# Shaping a minibinder against a VapC family toxin

Our target was a VapC family toxin from Gracilimonas, part of a type II toxin-antitoxin system. The site was a largely helical surface, with a hydrophobic patch beside a run of acidic side chains.

Here is the target sequence: MTGDLKVIDASLALKWAVNEEHSEEALSLLDELDVFICPEVFYLEIDAVLTKRVRIRELEAQEAKEIKNNFRALPCKLISHSQIDEIAFDLSTSFNISYFDALYLSTALKFNTVVQTADVRFFNALQNTEYKNHIEKLQGV

And here is the starting minibinder, 67 residues long: MRPVTARDVFSVFIMLHHFVFKDGSEEVGREALALYSDAVERARDDPKLREILRRILRKFVEKRRAQ

Predicted structure:
């Protein structure tokens, strides 16, 4: 039986890899969902954070590699950039959301589901739009 | 012994998923359960992370039995 499929953005998923406020709420999604839907930008954003944390000495290089490998092993339905880039461009030029945030929203629209996000600015930007029901804020954020 | 972290729980999830869906050998199963048991012990003073670990294990046990 196919469980609910939701889009997880990098802001939420990074709480799995580092102890941050609301990491426990984010980790509960690992139990609740069997498969995540991820645009390619998800992996770019994760790796950008991991490499920066190594450069500023918040993380050892071997630790960062292990976290990277865990994200590569995450059970994710990967959505190619070409399937969502034009919709995301139109969304980001029509609404006050970044192009990267629009890539997540486009993915959720394509699969008639929601983005789970820990980014309050992204969530708030959609609340007065027709897309308010395609984004959910991580509990407690 | 260091306290459990979010990363430990994530690693347990990934290893259990690997055991159930990728490599169901006895060796991988022992490694997954050892990682789980270590994380649960280190979570004894963190009831929220300990409960999340238990729910993750229960879910993968159910999925393994359904195969």
């Amino acid at each position: 039986m196919t469980g609910d499929l939701k889009v997880i953005d990098a802001s939420l998923a990074l709480k799995w890899a580092v102890n941050e406020e609301h990491s426990e709420e984010a980790l509960s999604l690992l139990d609740e969902l069997d498969v995540f839907i991820c645009p390619e930008v998800f992996y770019l954003e994760i790796d950008a954070v991991l490499t920066k944390r190594v450069r500023i000495r918040e993380l050892e290089a071997q630790e960062a590699k292990e976290i990277k490998n865990n994200f590569r092993a995450l059970p994710c339905k990967l959505i190619s950039h070409s399937q969502i880039d034009e919709i995301a461009f139109d969304l980001s030029t029509s609404f006050n959301i970044s192009y990267f945030d629009a890539l997540y929203l486009s993915t959720a629209l394509k699969f008639n589901t929601v983005v789970q996000t820990a980014d309050v600015r992204f969530f708030n930007a959609l609340q007065n739009t027709e897309y308010k029901n395609h984004i959910e804020k991580l509990q407690g954020v | 012994m260091r306290p459990v972290t979010a990363r430990d729980v994530f690693s347990v999830f990934i290893m259990l998923h690997h055991f159930v869906f990728k490599d169901g050998s006895e060796e991988v199963g022992r490694e997954a359960l050892a990682l789980y048991s270590d994380a649960v012990e280190r979570a004894r003073d963190d009831p929220k992370l300990r409960e999340i670990l238990r729910r993750i294990l229960r879910k993968f046990v159910e999925k393994r039995r359904a195969q």

On the target, W16, L27, L30, F71, L74 and P75 made up the hydrophobic patch, while E20, E24, D31 and D34 supplied the negative charge. The binder faced this surface with its first and third helices.

All structures and binding effects here were computed, and none was tested experimentally. Each candidate was made from the best design so far, which I'll call the baseline.

## 1. Candidate F13M

We began with F13M, which was expected to reduce affinity sharply. In the binder's first helix, F13 had rested against target L30 and P75, whereas methionine reached only L30. A flexible chain probably covered this patch less well than a broad ring.

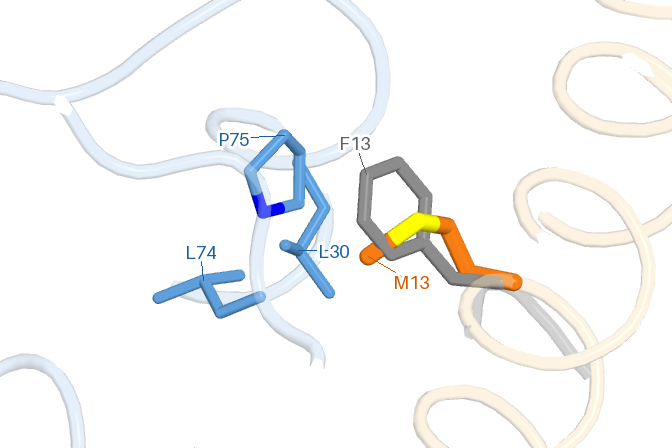
Binder swap F13M, with the old side chain in gray, the new one in orange, and target L30, L74 and P75 in blue. These views use one predicted model apiece and draw its polar contacts as dashes; the discussion ignores those that don't recur across predictions.

## 2. Candidate F10L

One helical turn away, F10L was expected to reduce affinity greatly. Binder F10 had nestled among target W16, N70 and F71. The leucine variant could not be placed reliably on the target, so we can only infer that the smaller side chain left this spot underfilled.

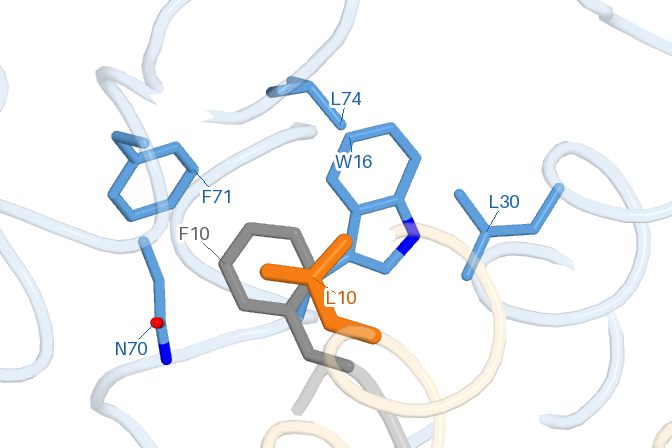
Binder swap F10L beside target W16, L30, N70, F71 and L74.

## 3. Candidate D46N

In a binder loop, D46N was expected to enhance affinity. The aspartate had held a negative charge close to target E24, while asparagine, similar in size but neutral, only grazed that residue. Relief of repulsion was the likely benefit, and this candidate became the baseline.

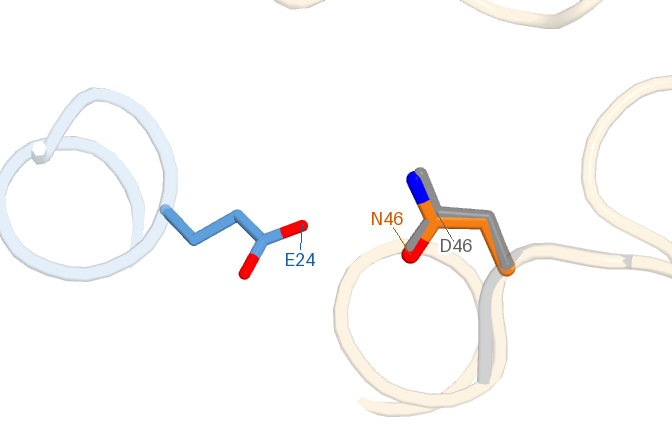
Binder swap D46N near target E24.

## 4. Candidate N46L

At the same position, N46L left expected affinity about the same. Leucine made no lasting contact with the target, and asparagine had made very little. That suggested that losing the charge mattered more than which neutral residue replaced it. The baseline kept N46.

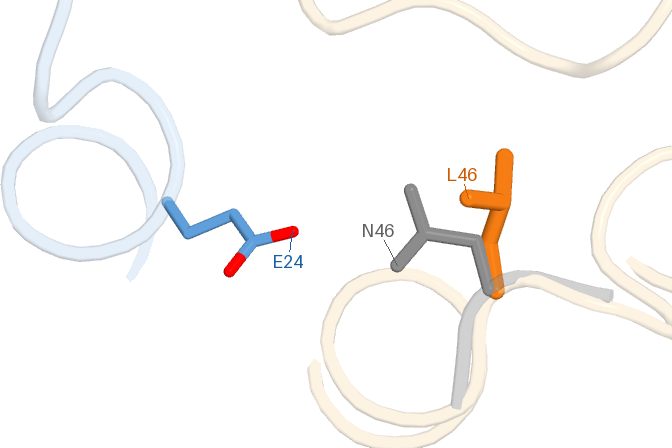
Binder swap N46L, shown with target E24.

## 5. Candidate A6I

Back in the first helix, A6I was expected to reduce affinity. Isoleucine touched target W16, A17, S23 and L27, but backbone hydrogen bonds from binder A6 to target N19 and from binder R7 to target W16 disappeared. The added bulk may have kept the backbones from approaching closely.

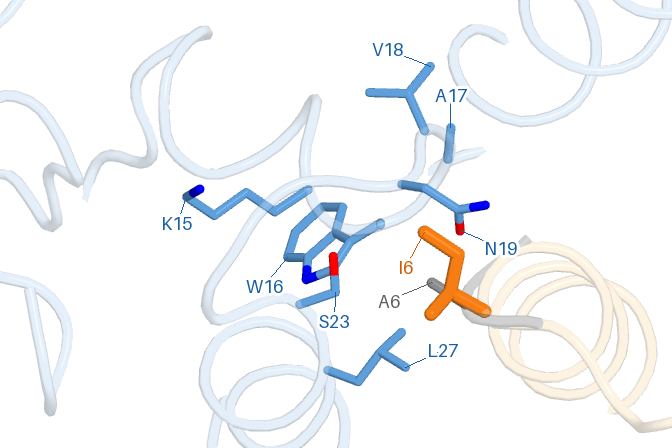
Binder swap A6I among target W16, A17, N19, S23 and L27.

## 6. Candidate R7N

Next door, R7N was expected to enhance affinity, and it was carried forward. Arginine had hydrogen-bonded to the backbone of target W16 and A17, paired with E63 and leaned on I67. Asparagine instead lay against target A17 and hydrogen-bonded to N70.

Meanwhile, binder F10 gained target A17 and L74, and binder F13 gained target F36. Perhaps the shorter side chain let the helix settle better, outweighing the lost salt bridge.

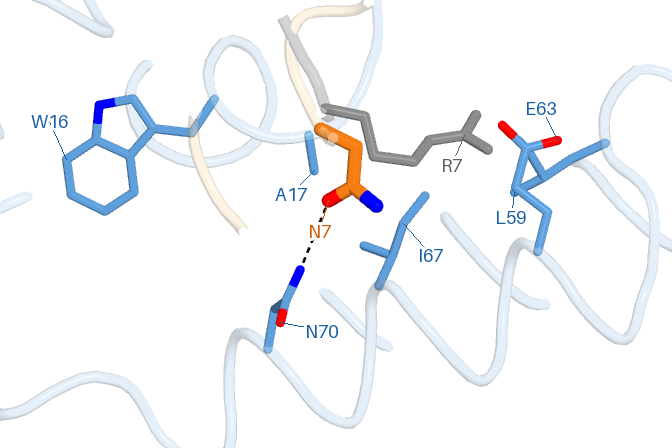
Binder swap R7N with target W16, A17, E63, I67 and N70.

## 7. Candidate F13Y

With F13Y, little change in affinity was expected. Tyrosine kept the contacts with target L30 and F36 but gave up P75, and its hydroxyl found no steady partner. Retaining an aromatic ring seemed to be enough to hold even. The baseline stayed with F13.

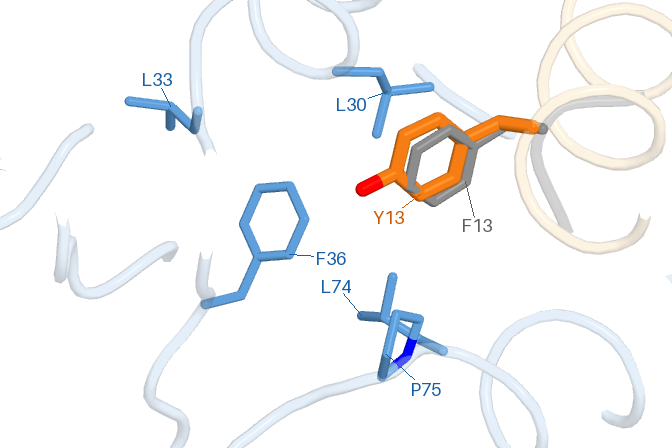
Binder swap F13Y beside target L30, L33, F36, L74 and P75.

## 8. Candidate I52A+R55K+K63L

In the third helix, I52A+R55K+K63L was expected to reduce affinity substantially. Binder position 52 lost its packing against target E24 and L27, position 55 now only brushed target D31, and position 63 lost its salt bridge to target D34 and its hydrogen bond to the backbone of target M1. The helix apparently loosened along its length, but no single swap could be blamed.

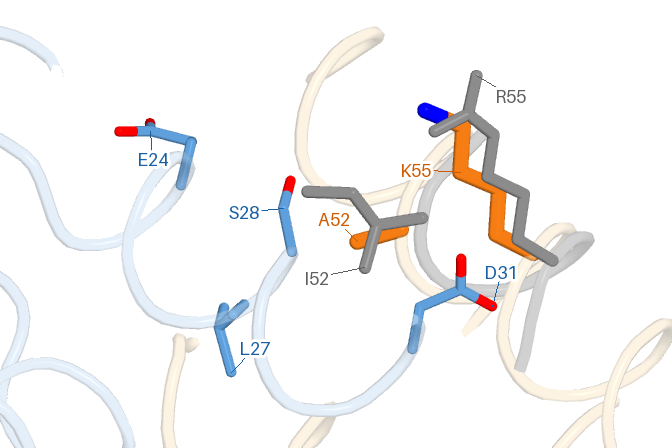
Binder swaps I52A+R55K opposite target E24, L27, S28 and D31.

## 9. Candidate F10Q

For F10Q, the expectation was a large reduction in affinity. The binder's ring had contacted target W16, A17, N70, F71 and L74, and with glutamine no dependable bound arrangement emerged. As with leucine, the ring was gone, and a polar amide presumably suited these mostly hydrophobic surroundings poorly.

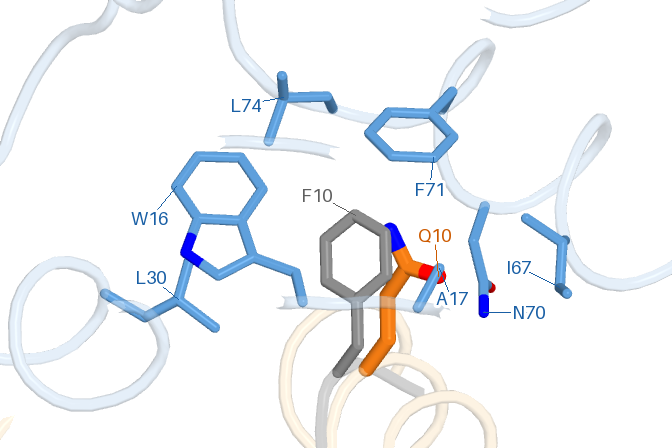
The binder's F10Q variant laid onto the earlier design's pose, with target W16, A17, N70, F71 and L74.

## 10. Candidate H17F

Farther along the first helix, H17F made no appreciable difference to expected affinity. Phenylalanine kept histidine's contact with target P75 and added M1. However, binder F13 lost target F36 and P75, and binder I14 lost target L74. Gains and losses may have cancelled, and H17 stayed.

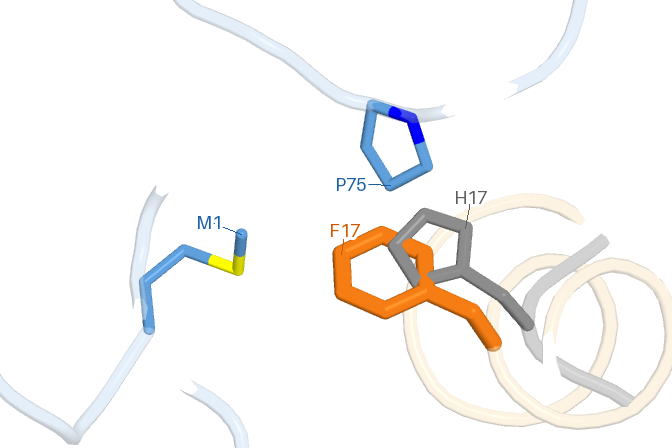
Binder swap H17F with target M1 and P75.

## 11. Candidate K59M

The third-helix swap K59M was expected to leave affinity roughly unchanged. Methionine still lay against target D31, but lacked lysine's salt bridge to D34 and its hydrogen bonds to the backbone of L30 and L33. New contacts nearby, including a salt bridge from binder R55 to target D31, may have compensated. The baseline retained K59.

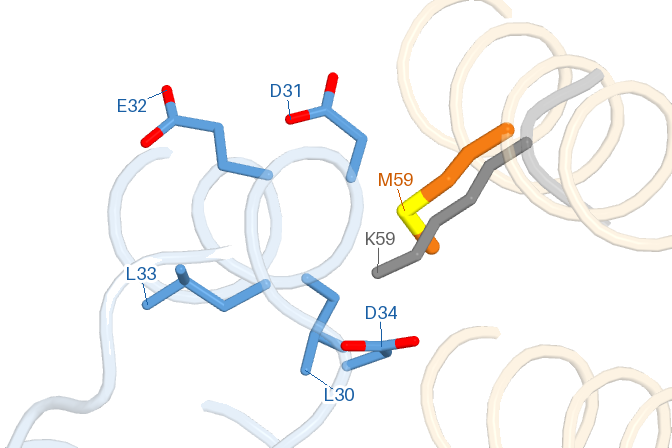
Binder swap K59M alongside target L30, D31, L33 and D34.

## 12. Candidate F13Y+V40L+L49K

Then came F13Y+V40L+L49K, one swap in each helix, which together were expected to enhance affinity. Binder L49 had simply touched target E24, while lysine added salt bridges to target E20 and E24 and a hydrogen bond to S23. Binder Y13 kept target L30, exchanged F36 and P75 for L74, and hydrogen-bonded to D34. Binder position 40 had no stable target contact before or after.

A positive charge between acidic residues offered a plausible explanation, especially as F13Y alone had been neutral. But tyrosine made different contacts here, and L49K was never tried alone, so the credit belonged to the combination. All three swaps entered the baseline.

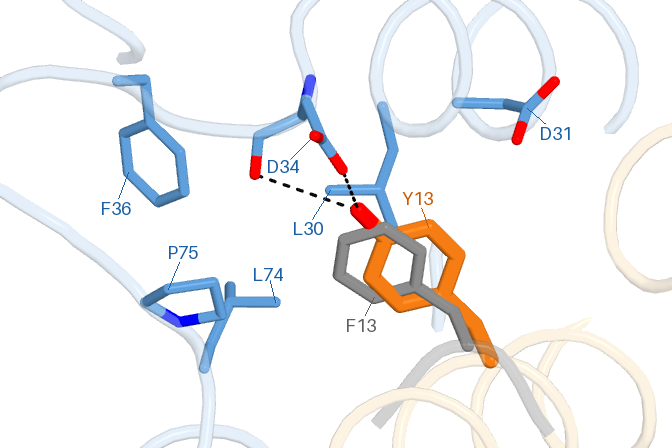
Binder swap F13Y among target L30, D31, D34, F36, L74 and P75.

## 13. Candidate Y13L

On this new baseline, Y13L was expected to reduce affinity. Leucine held on to target L30 but lost tyrosine's contact with L74 and its hydrogen bond to D34. Hydrophobic character alone appeared insufficient without the reach of a ring.

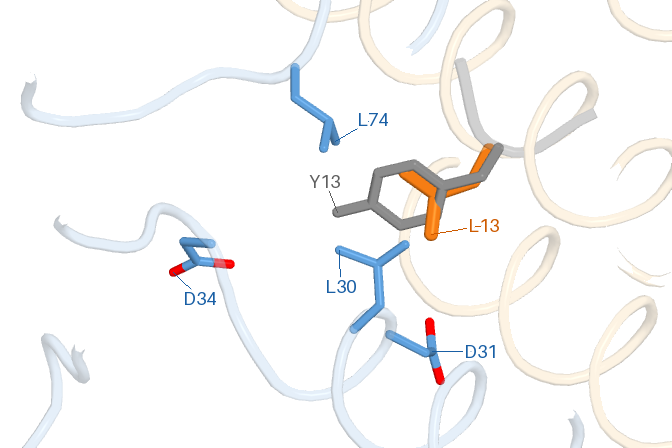
Binder swap Y13L near target L30, D31, D34 and L74.

## 14. Candidate R55K

Taken alone, R55K had essentially no effect on expected affinity and was not kept. Arginine had only skimmed target S28 and D31, and lysine skimmed D31. This pointed toward I52A, K63L or both as the trouble in candidate 8, although the baseline had changed since then.

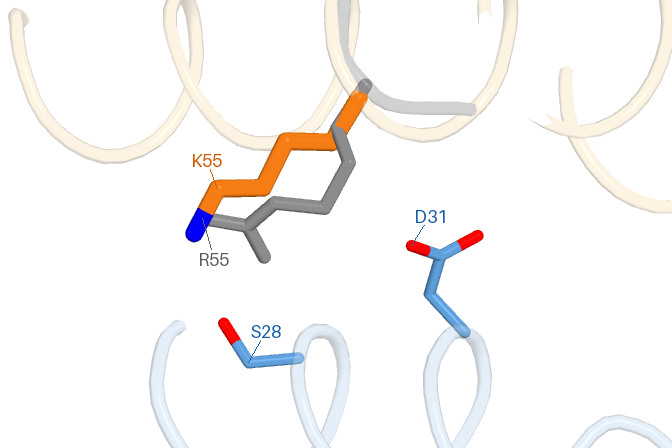
Binder swap R55K opposite target S28 and D31.

## 15. Candidate I52R

A reduction in affinity was expected from I52R. Arginine kept isoleucine's contacts with target E24 and L27, and added salt bridges to E24 and D31 and a hydrogen bond to S28. Yet binder K49 lost its hold on target E24, and binder K59 stopped packing against target D31. The new charge may have competed with its neighbors for the same partners.

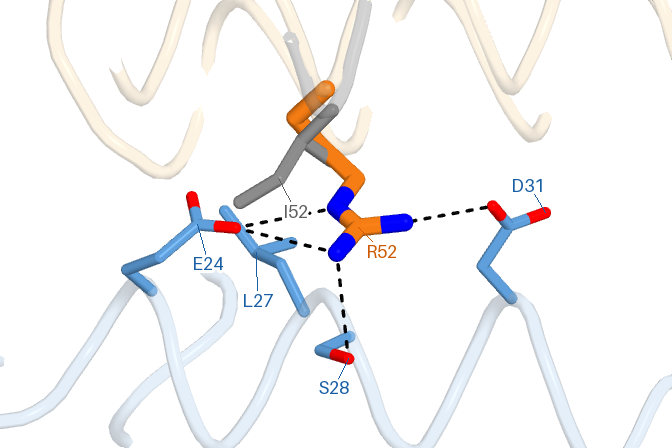
Binder swap I52R with target E24, L27, S28 and D31.

## 16. Candidate A6S+F10M+H17K

In the first helix, A6S+F10M+H17K was expected to reduce affinity. Binder S6 added hydrogen bonds to target E20 and the backbone of W16 and A17, and binder K17 bonded to the backbone of target D34. Binder M10, however, lost the ring's contacts with target A17 and L30. A cost at position 10 would fit the earlier swaps there, but these three effects could not be separated.

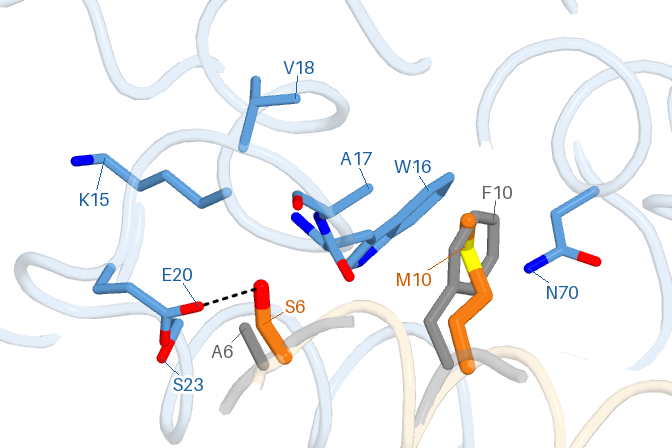
Binder swaps A6S+F10M among target W16, A17, E20, S23 and N70.

## 17. Candidate Y13Q

The swap Y13Q was expected to reduce affinity markedly. Glutamine touched target L30 and hydrogen-bonded to its backbone, but tyrosine's links to target L74 and D34 were gone. A new hydrogen bond seemed a poor substitute for aromatic packing.

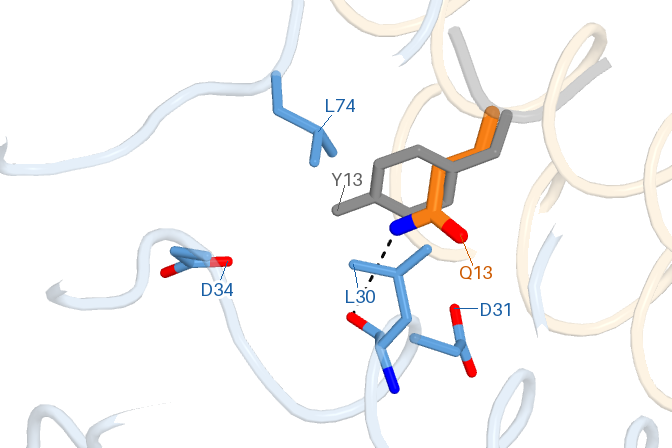
Binder swap Y13Q beside target L30, D31, D34 and L74.

## 18. Candidate A6M

With A6M, expected affinity fell steeply. Methionine spread across target A17, E20, S23 and L27, but alanine's backbone hydrogen bond to target E20 vanished. Binder N7 also lost target A17, and binder K49 lost its bond to target S23. As with isoleucine, crowding was the likely cause.

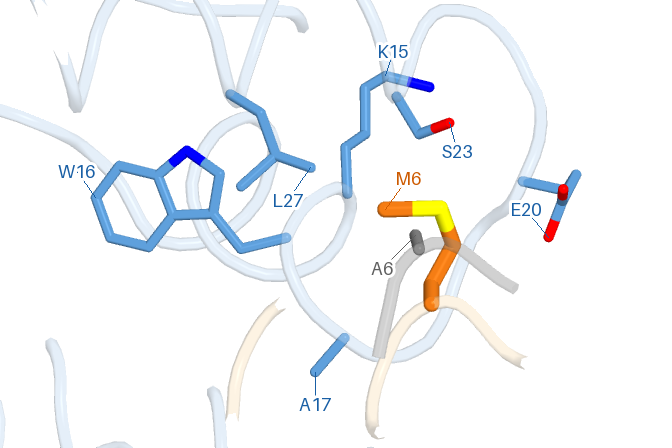
Binder swap A6M among target W16, A17, E20, S23 and L27.

## 19. Candidate Y13M

Y13M was expected to reduce affinity by a wide margin. Of tyrosine's target partners, L30, L74 and D34, methionine kept only L30. This echoed F13M and again suggested that a flexible chain could not stand in for the ring.

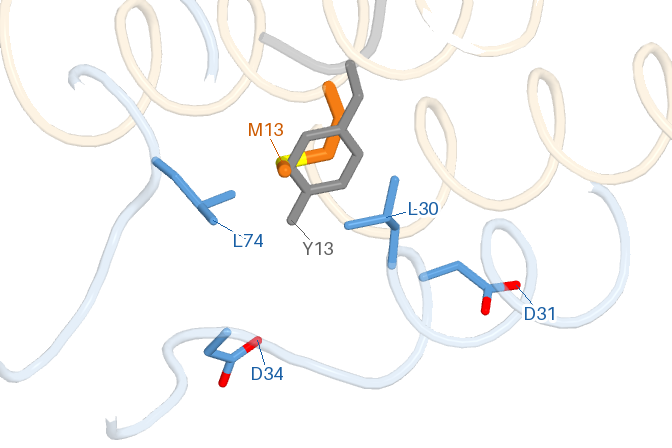
Binder swap Y13M with target L30, D31, D34 and L74.

## What this target wants from a binder

The best design was candidate 12, which carried R7N+F13Y+V40L+D46N+L49K. Together, these swaps were expected to enhance affinity greatly over the start.

Here is its sequence: MRPVTANDVFSVYIMLHHFVFKDGSEEVGREALALYSDALERARDNPKKREILRRILRKFVEKRRAQ

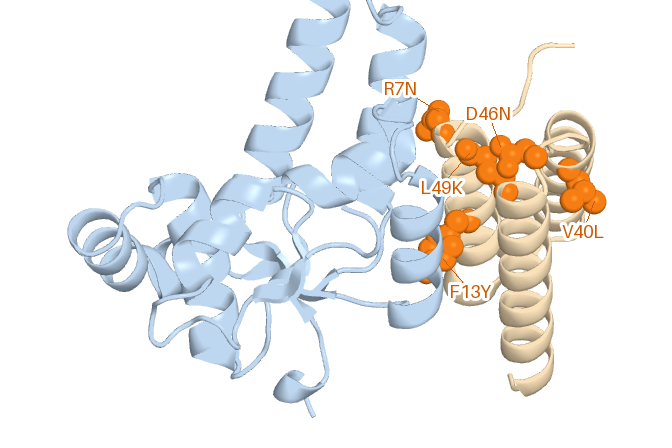
The whole final complex, with the target in pale blue, the binder in pale orange, and side chains that differ from the start as orange spheres.

So what did the predictions favor? First, they favored aromatic rings on the hydrophobic patch: phenylalanine at binder position 10, and phenylalanine or tyrosine at 13. Every candidate that removed either ring fared worse. Nearby, they preferred a small alanine at binder position 6, where the backbones came close, and asparagine over arginine at 7. Binder V9, S11 and I14 also contacted the target, but were never varied.

Along the acidic stretch, they favored a neutral residue at binder position 46 and isoleucine at 52, against target E24 and L27. Lysine at binder position 49 paired with target E20 and E24, though its support came only from a combination. Binder K59 and K63 formed salt bridges with target D34, yet position 59 tolerated methionine, just as 17 tolerated phenylalanine and 55 tolerated lysine.

The things to avoid in the binder were bulk at position 6, loss of a ring at 10 or 13, negative charge at 46, and arginine at 52. Several candidates gained contacts and still lost predicted affinity, so a new side chain had to be judged by what happened to its neighbors as well as by what it touched.